The target is the high-potential iron-sulfur protein of Allochromatium vinosum, a small electron carrier. Its binding site combines short helical stretches with loops, and the binder is a helical miniprotein of 67 residues.

Target sequence: SAPANAVAADDATAIALKYNQDATKSERVAAARPGLPPEEQHCANCQFMQADAAGATDEWKGCQLFPGKLINVNGWCASWTLKAG

Starting binder: SSSEAEEILRRIAEGLGPAQREIFEEVIEVHEDPEKRREFLEEHPDDPMAPAFVRIVDAIMEYAEES

The two are predicted to dock like this:
């Protein structure tokens, strides 16, 4: 289940950035961000993801855009940016 | 609202390292001036974070305008 500090669906930043913890329910196809086909885009390969945040698990990681909170690695938001390297 | 946008932007800035925060804050300053925004992107032609920050600020300002 989701950790206590997971980004909530009603989080203002999450709404503004169209974050969804399930990328298959997101607007990633319409957004067409560059770098990968939309169906391959998710937080796990995003530049802003932080693997070693407090409380992180294999499924829940930090994100620079949501300080102090965790995002689902299978999620997506409109700021998705392919991680370098 | 304007105050909600400011709070969201402040929270994002807190999550960035000092160099990225400086760049992010410049994007906020030039947001409403299309020519300064274009000049900003031309100063960072090889930095994929610059257009990413522009998209972030645009999304937040649009959200705040709608709410």
């Amino acid at each position: 289940s989701a950790p206590a500090n997971a980004v909530a669906a009603d989080d203002a930043t999450a709404i503004a950035l169209k974050y969804n913890q399930d990328a298959t329910k997101s607007e990633r196809v319409a957004a067409a961000r560059p770098g990968l086909p939309p169906e391959e885009q998710h937080c796990a390969n995003c530049q802003f993801m932080q693997a070693d945040a407090a409380g992180a698990t294999d499924e829940w990681k930090g994100c620079q855009l949501f300080p102090g909170k965790l995002i689902n690695v299978n999620g997506w938001c409109a700021s998705w940016t392919l991680k370098a390297g | 609202s304007s105050s909600e946008a400011e709070e969201i932007l402040r929270r994002i800035a807190e999550g960035l390292g000092p160099a990225q925060r400086e760049i992010f804050e410049e994007v906020i300053e030039v947001h409403e001036d299309p020519e300064k925004r274009r000049e900003f992107l031309e100063e960072h032609p090889d930095d994929p974070m610059a257009p990413a920050f522009v998209r972030i600020v645009d999304a937040i300002m649009e959200y705040a305008e709608e709410s």

All structures and binding effects here are model predictions, and experiments might show something different.

At the start, the binder's fourth helix supplies most of the interface, lying across target residues that include Leu17, Phe48 and Leu65, while helices 1 and 2 add further contacts. Each mutant is made from, and compared with, the best design so far, called the template.

The first mutant, I60V, shortens a helix 4 side chain that rests on target Leu17. Incorporating I60V is predicted to boost affinity slightly, and this mutant becomes the template. Valine only grazes target Ala16 and Leu17, while binder Ile12 gains contact with target Thr13. The smaller residue may let the helices settle a little differently.

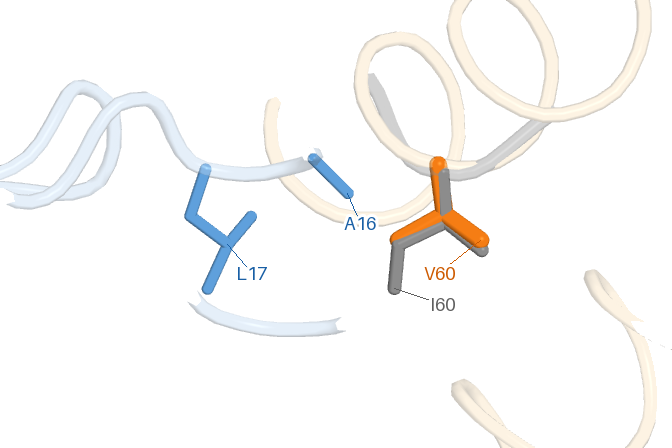
I60V, with the old side chain in gray, the new one in orange, and target Ala16 and Leu17 in blue. Dashes in these pictures mark polar contacts in a single prediction; the text counts only contacts that most of the models share.

Y63W enlarges the helix 4 aromatic that lies against target Ile15 and Ala16. The bottom line is poorer predicted binding, so Tyr63 stays. Tryptophan touches the same two residues, which suggests that its extra bulk finds nothing useful to cover and may be harder to accommodate.

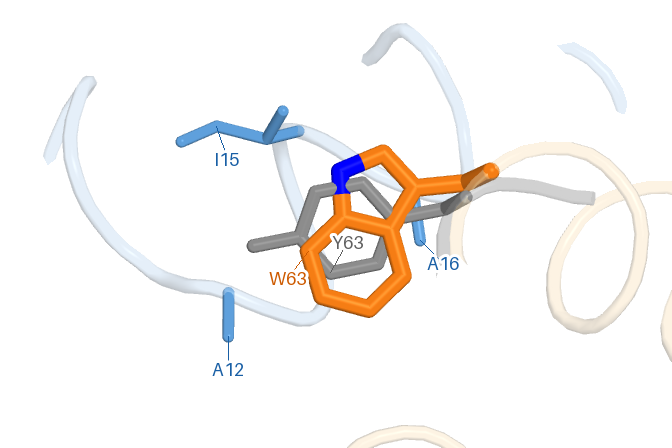
Y63W beside target Ala12, Ile15 and Ala16.

P51E replaces a proline early in helix 4 that has no lasting contact with the target. Computed binding is tighter, and the template takes on Glu51. The glutamate makes no stable contact either, and binder Ala52 loses its packing against target Thr81, so the contacts do not explain the gain. Removing a proline may favor the helix.

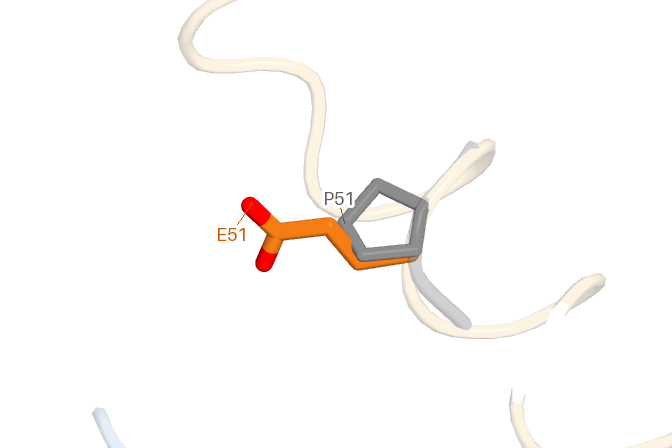
P51E, with no target residue near enough to draw.

A52Q/Y63Q puts glutamine at two helix 4 positions, where Ala52 meets target Phe48 and Tyr63 covers target Ile15 and Ala16. The pair probably impairs binding, by a large margin in the prediction, and is dropped. Gln52 hydrogen-bonds to target Arg33 and Thr81, and Gln63 keeps the tyrosine's partners. However, binder Met49, Phe53 and Arg55 lose their packing against target Gln47, Phe48 and Arg33, respectively. The new polar bonds seem a poor trade for that close fit, though neither mutation can be blamed alone.

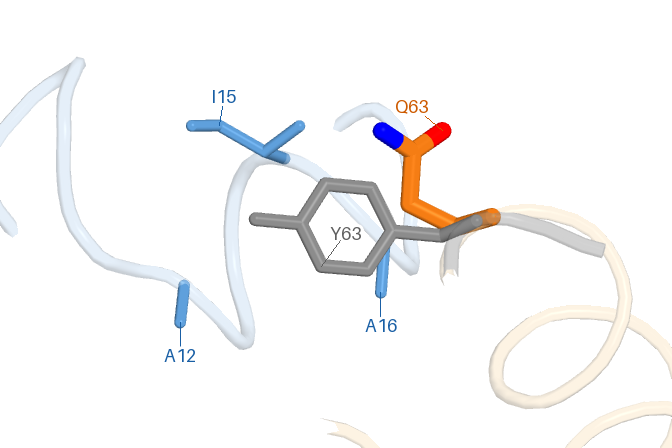
Y63Q with target Ala12, Ile15 and Ala16.

Q20H/R55I changes Gln20 in helix 2, which hydrogen-bonds to target Gln64, and Arg55 in helix 4, which leans on target Arg33 despite their like charges. Incorporating both is expected to reduce affinity, and the template is unchanged. His20 loses the hydrogen bond, and Ile55 only brushes target Arg33, Ala78 and Ser79. Binder Glu51 gains a salt bridge to target Arg33 and binder Ile56 reaches target Leu17, but these apparently fail to compensate. Either mutation could be responsible.

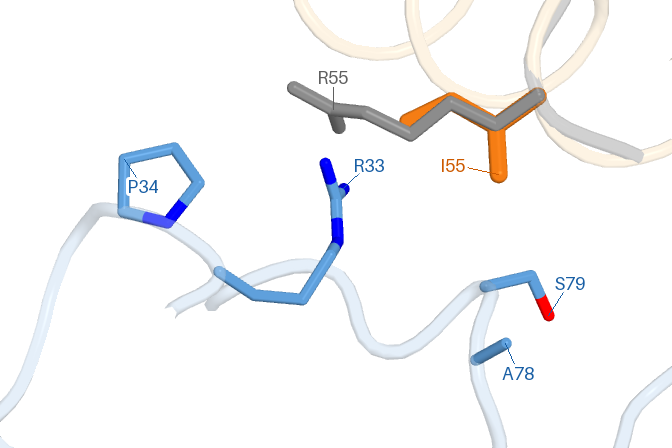
R55I among target Arg33, Pro34, Ala78 and Ser79.

G15L adds a side chain to a helix 1 glycine whose backbone hydrogen-bonds to target Gln64. The predicted result is far poorer binding, so Gly15 is retained. The mutant cannot be placed reliably on the target, leaving no contacts to interpret. A plausible reason is that leucine blocks the close approach that the backbone bond requires.

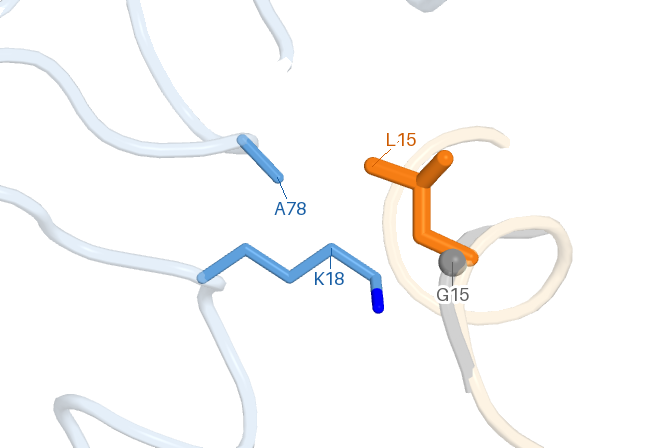
G15L, with the old binder laid onto the new pose and target Lys18 and Ala78 drawn.

V30I slightly enlarges a helix 2 residue with no persistent target contact. Computed binding is essentially unaltered, and the template keeps valine. Isoleucine also stays off the target, which probably explains the indifference.

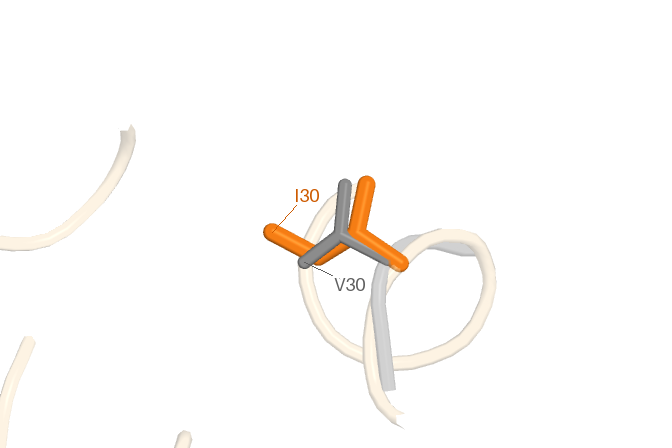
V30I, with no target residue within drawing range.

P48T exchanges a proline at the start of helix 4 that lightly touches target Thr81. It probably makes no difference to binding as modelled, and is not kept. Threonine touches Thr81 just as lightly, and binder Ala52 regains its contact with that target residue, seemingly too small a change to matter.

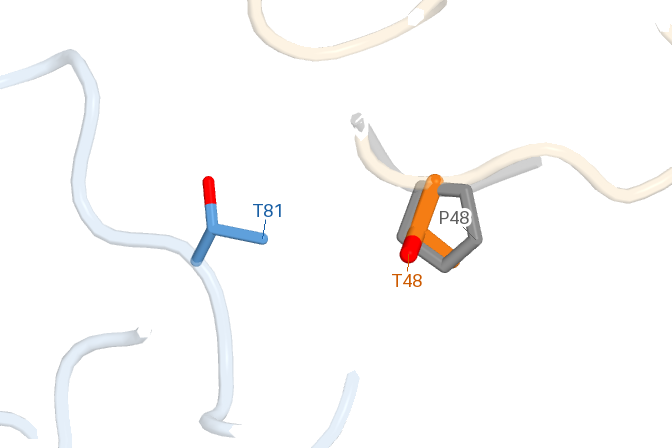
P48T next to target Thr81.

M49N puts a shorter, polar residue in helix 4, where methionine lies against target Gln47 and Phe48. Incorporating it is predicted to leave affinity about the same, so Met49 stays. Asparagine scarcely reaches either partner, and binder Ile56 loses target Phe48. Meanwhile binder Ile12, Ile56 and Tyr63 pick up target Leu65, Leu17 and Ala12, respectively, so redistributed packing may offset the loss.

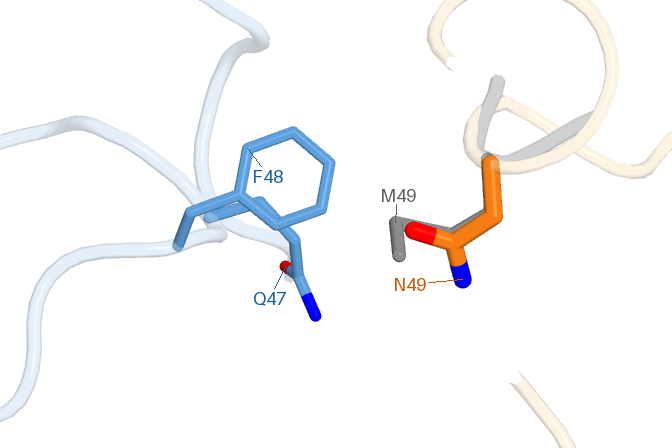
M49N facing target Gln47 and Phe48.

R11K/A59L alters two residues with only glancing contacts: Arg11 in helix 1 with target Pro67, and Ala59 in helix 4 with target Ala16 and Leu17. The bottom line is improved predicted binding, and both mutations enter the template. Lys11 remains marginal, whereas Leu59 packs against target Leu17 and Ala78. Along the same helix, Glu51 forms a salt bridge with target Arg33, Ala52 meets target Thr81, and Arg55 hydrogen-bonds to the backbone of target Ala78. Leucine may fill a hydrophobic gap and seat the helix, although this pair alone cannot assign the credit.

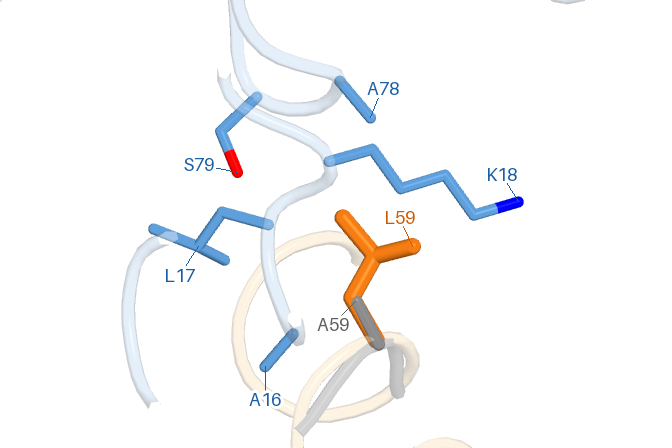
A59L with target Ala16, Leu17, Lys18, Ala78 and Ser79.

E66K reverses a charge near the end of helix 4, where the glutamate has no regular partner on the target. The computation gives about the same binding, and Glu66 remains. Lysine finds no partner either, suggesting that charge matters little here. A new contact between binder Leu16 and target Gln64 brings no evident benefit.

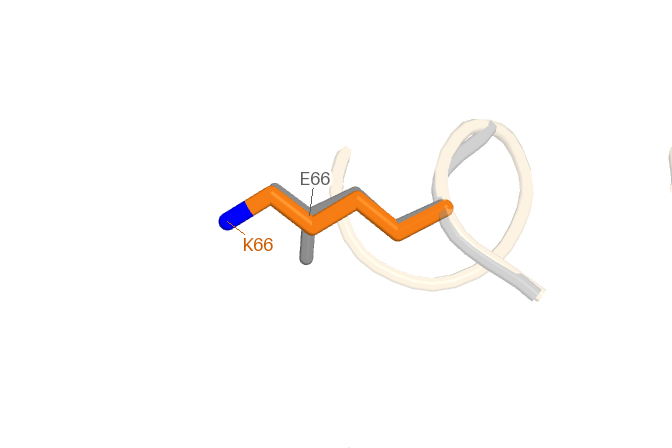
E66K, with no target residue close enough to show.

Y63F removes the hydroxyl from the helix 4 ring that covers target Ile15 and Ala16. This probably leaves binding unchanged, according to the model, and the template keeps tyrosine. Phenylalanine holds both contacts and adds target Ala12. The hydroxyl thus appears dispensable, and the earlier tryptophan result suggests that ring size matters more.

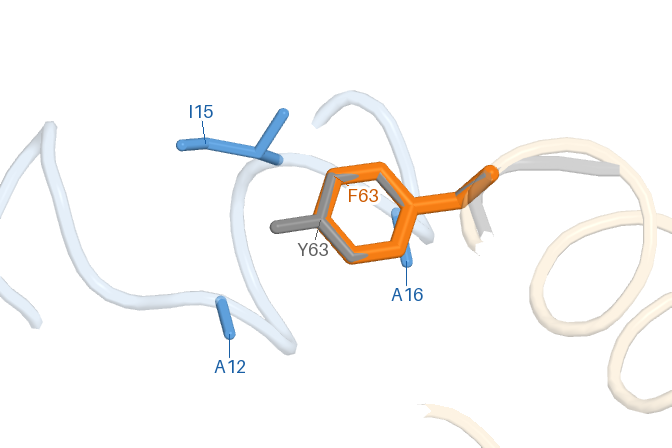
Y63F against target Ala12, Ile15 and Ala16.

L59A returns alanine to the helix 4 position where leucine contacts target Leu17 and Ala78, leaving binder Lys11 in place. Incorporating it is predicted to reduce affinity, so Leu59 stays. Alanine only skims target Ala16 and Leu17. The binder also loses the Glu51 salt bridge, the Ala52 contact with target Thr81 and the Arg55 bond to target Ala78. This isolates the leucine's contribution and supports the idea that it steadies the neighboring contacts.

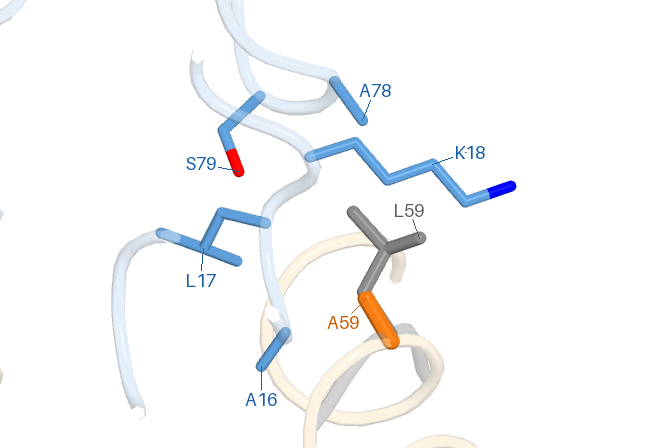
L59A with target Ala16, Leu17, Lys18, Ala78 and Ser79.

E39A/E65A removes acidic side chains from helices 3 and 4, neither in sustained contact with the target. On balance, predicted binding is unaffected, and the pair is not adopted. The alanines also stay clear of the target, so these charges seem to contribute little to the interface.

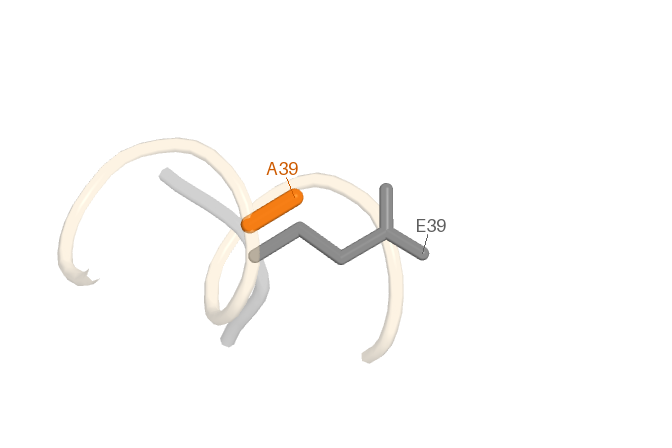
E39A, with no target residue near enough to appear.

I12F places an aromatic ring in helix 1, where isoleucine touches target Thr13. It probably impairs binding, going by the prediction, and Ile12 is retained. Phenylalanine reaches target Phe48, Gln64 and Leu65, but binder Ile8, Phe53 and Ile56 lose target Ala12, Phe48 and Ser79, respectively. The ring may wedge into space already served by other residues and push them out of position.

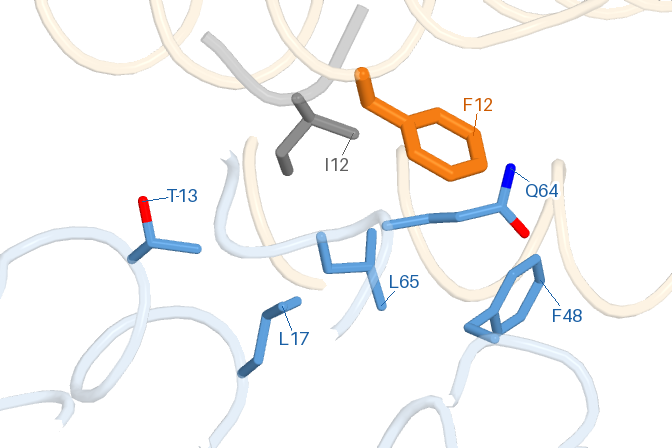
I12F among target Thr13, Leu17, Phe48, Gln64 and Leu65.

The best design overall carries R11K/P51E/A59L/I60V. It is predicted to bind far better than the starting binder, and its interface is modelled with confidence.

Final binder: SSSEAEEILRKIAEGLGPAQREIFEEVIEVHEDPEKRREFLEEHPDDPMAEAFVRIVDLVMEYAEES

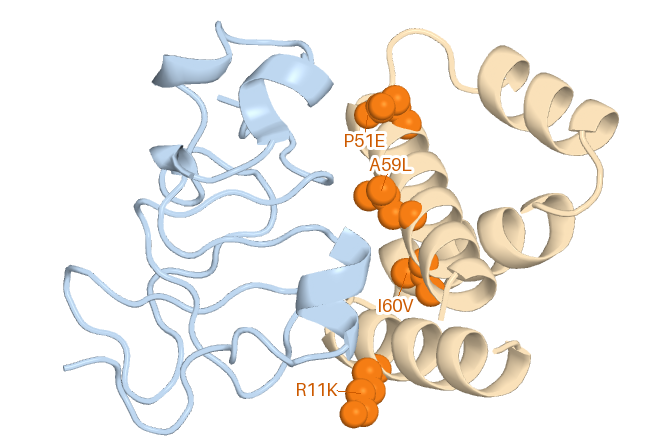
The final complex, with the target in pale blue, the binder in pale orange and the side chains that differ from the start as orange spheres.

For this target, the predictions favor a closely fitted hydrophobic face on binder helix 4. Ala52, Phe53 and Ile56 gather around target Phe48, and leucine does better than alanine at position 59, where it spans target Leu17 and Ala78. Valine is slightly preferred to isoleucine at 60, and either tyrosine or phenylalanine at 63 covers target Ile15 and Ala16. Glutamate is favored over proline at 51 and can pair with target Arg33, though its benefit appears even without that bridge.

Elsewhere on the binder, the predictions favor keeping aliphatic Ile8 and Ile12 by target Thr13, and glycine at 15 for its backbone bond to target Gln64. Binder Gln20 and Arg55 supply hydrogen bonds and are worth retaining, although they are only tested together. Binder positions 30, 39, 48, 49, 65 and 66 tolerate the mutations tried. The changes to avoid are added bulk at 12, 15 or 63, and paired glutamines at 52 and 63, since new contacts do not appear to pay when they displace established packing around target Phe48.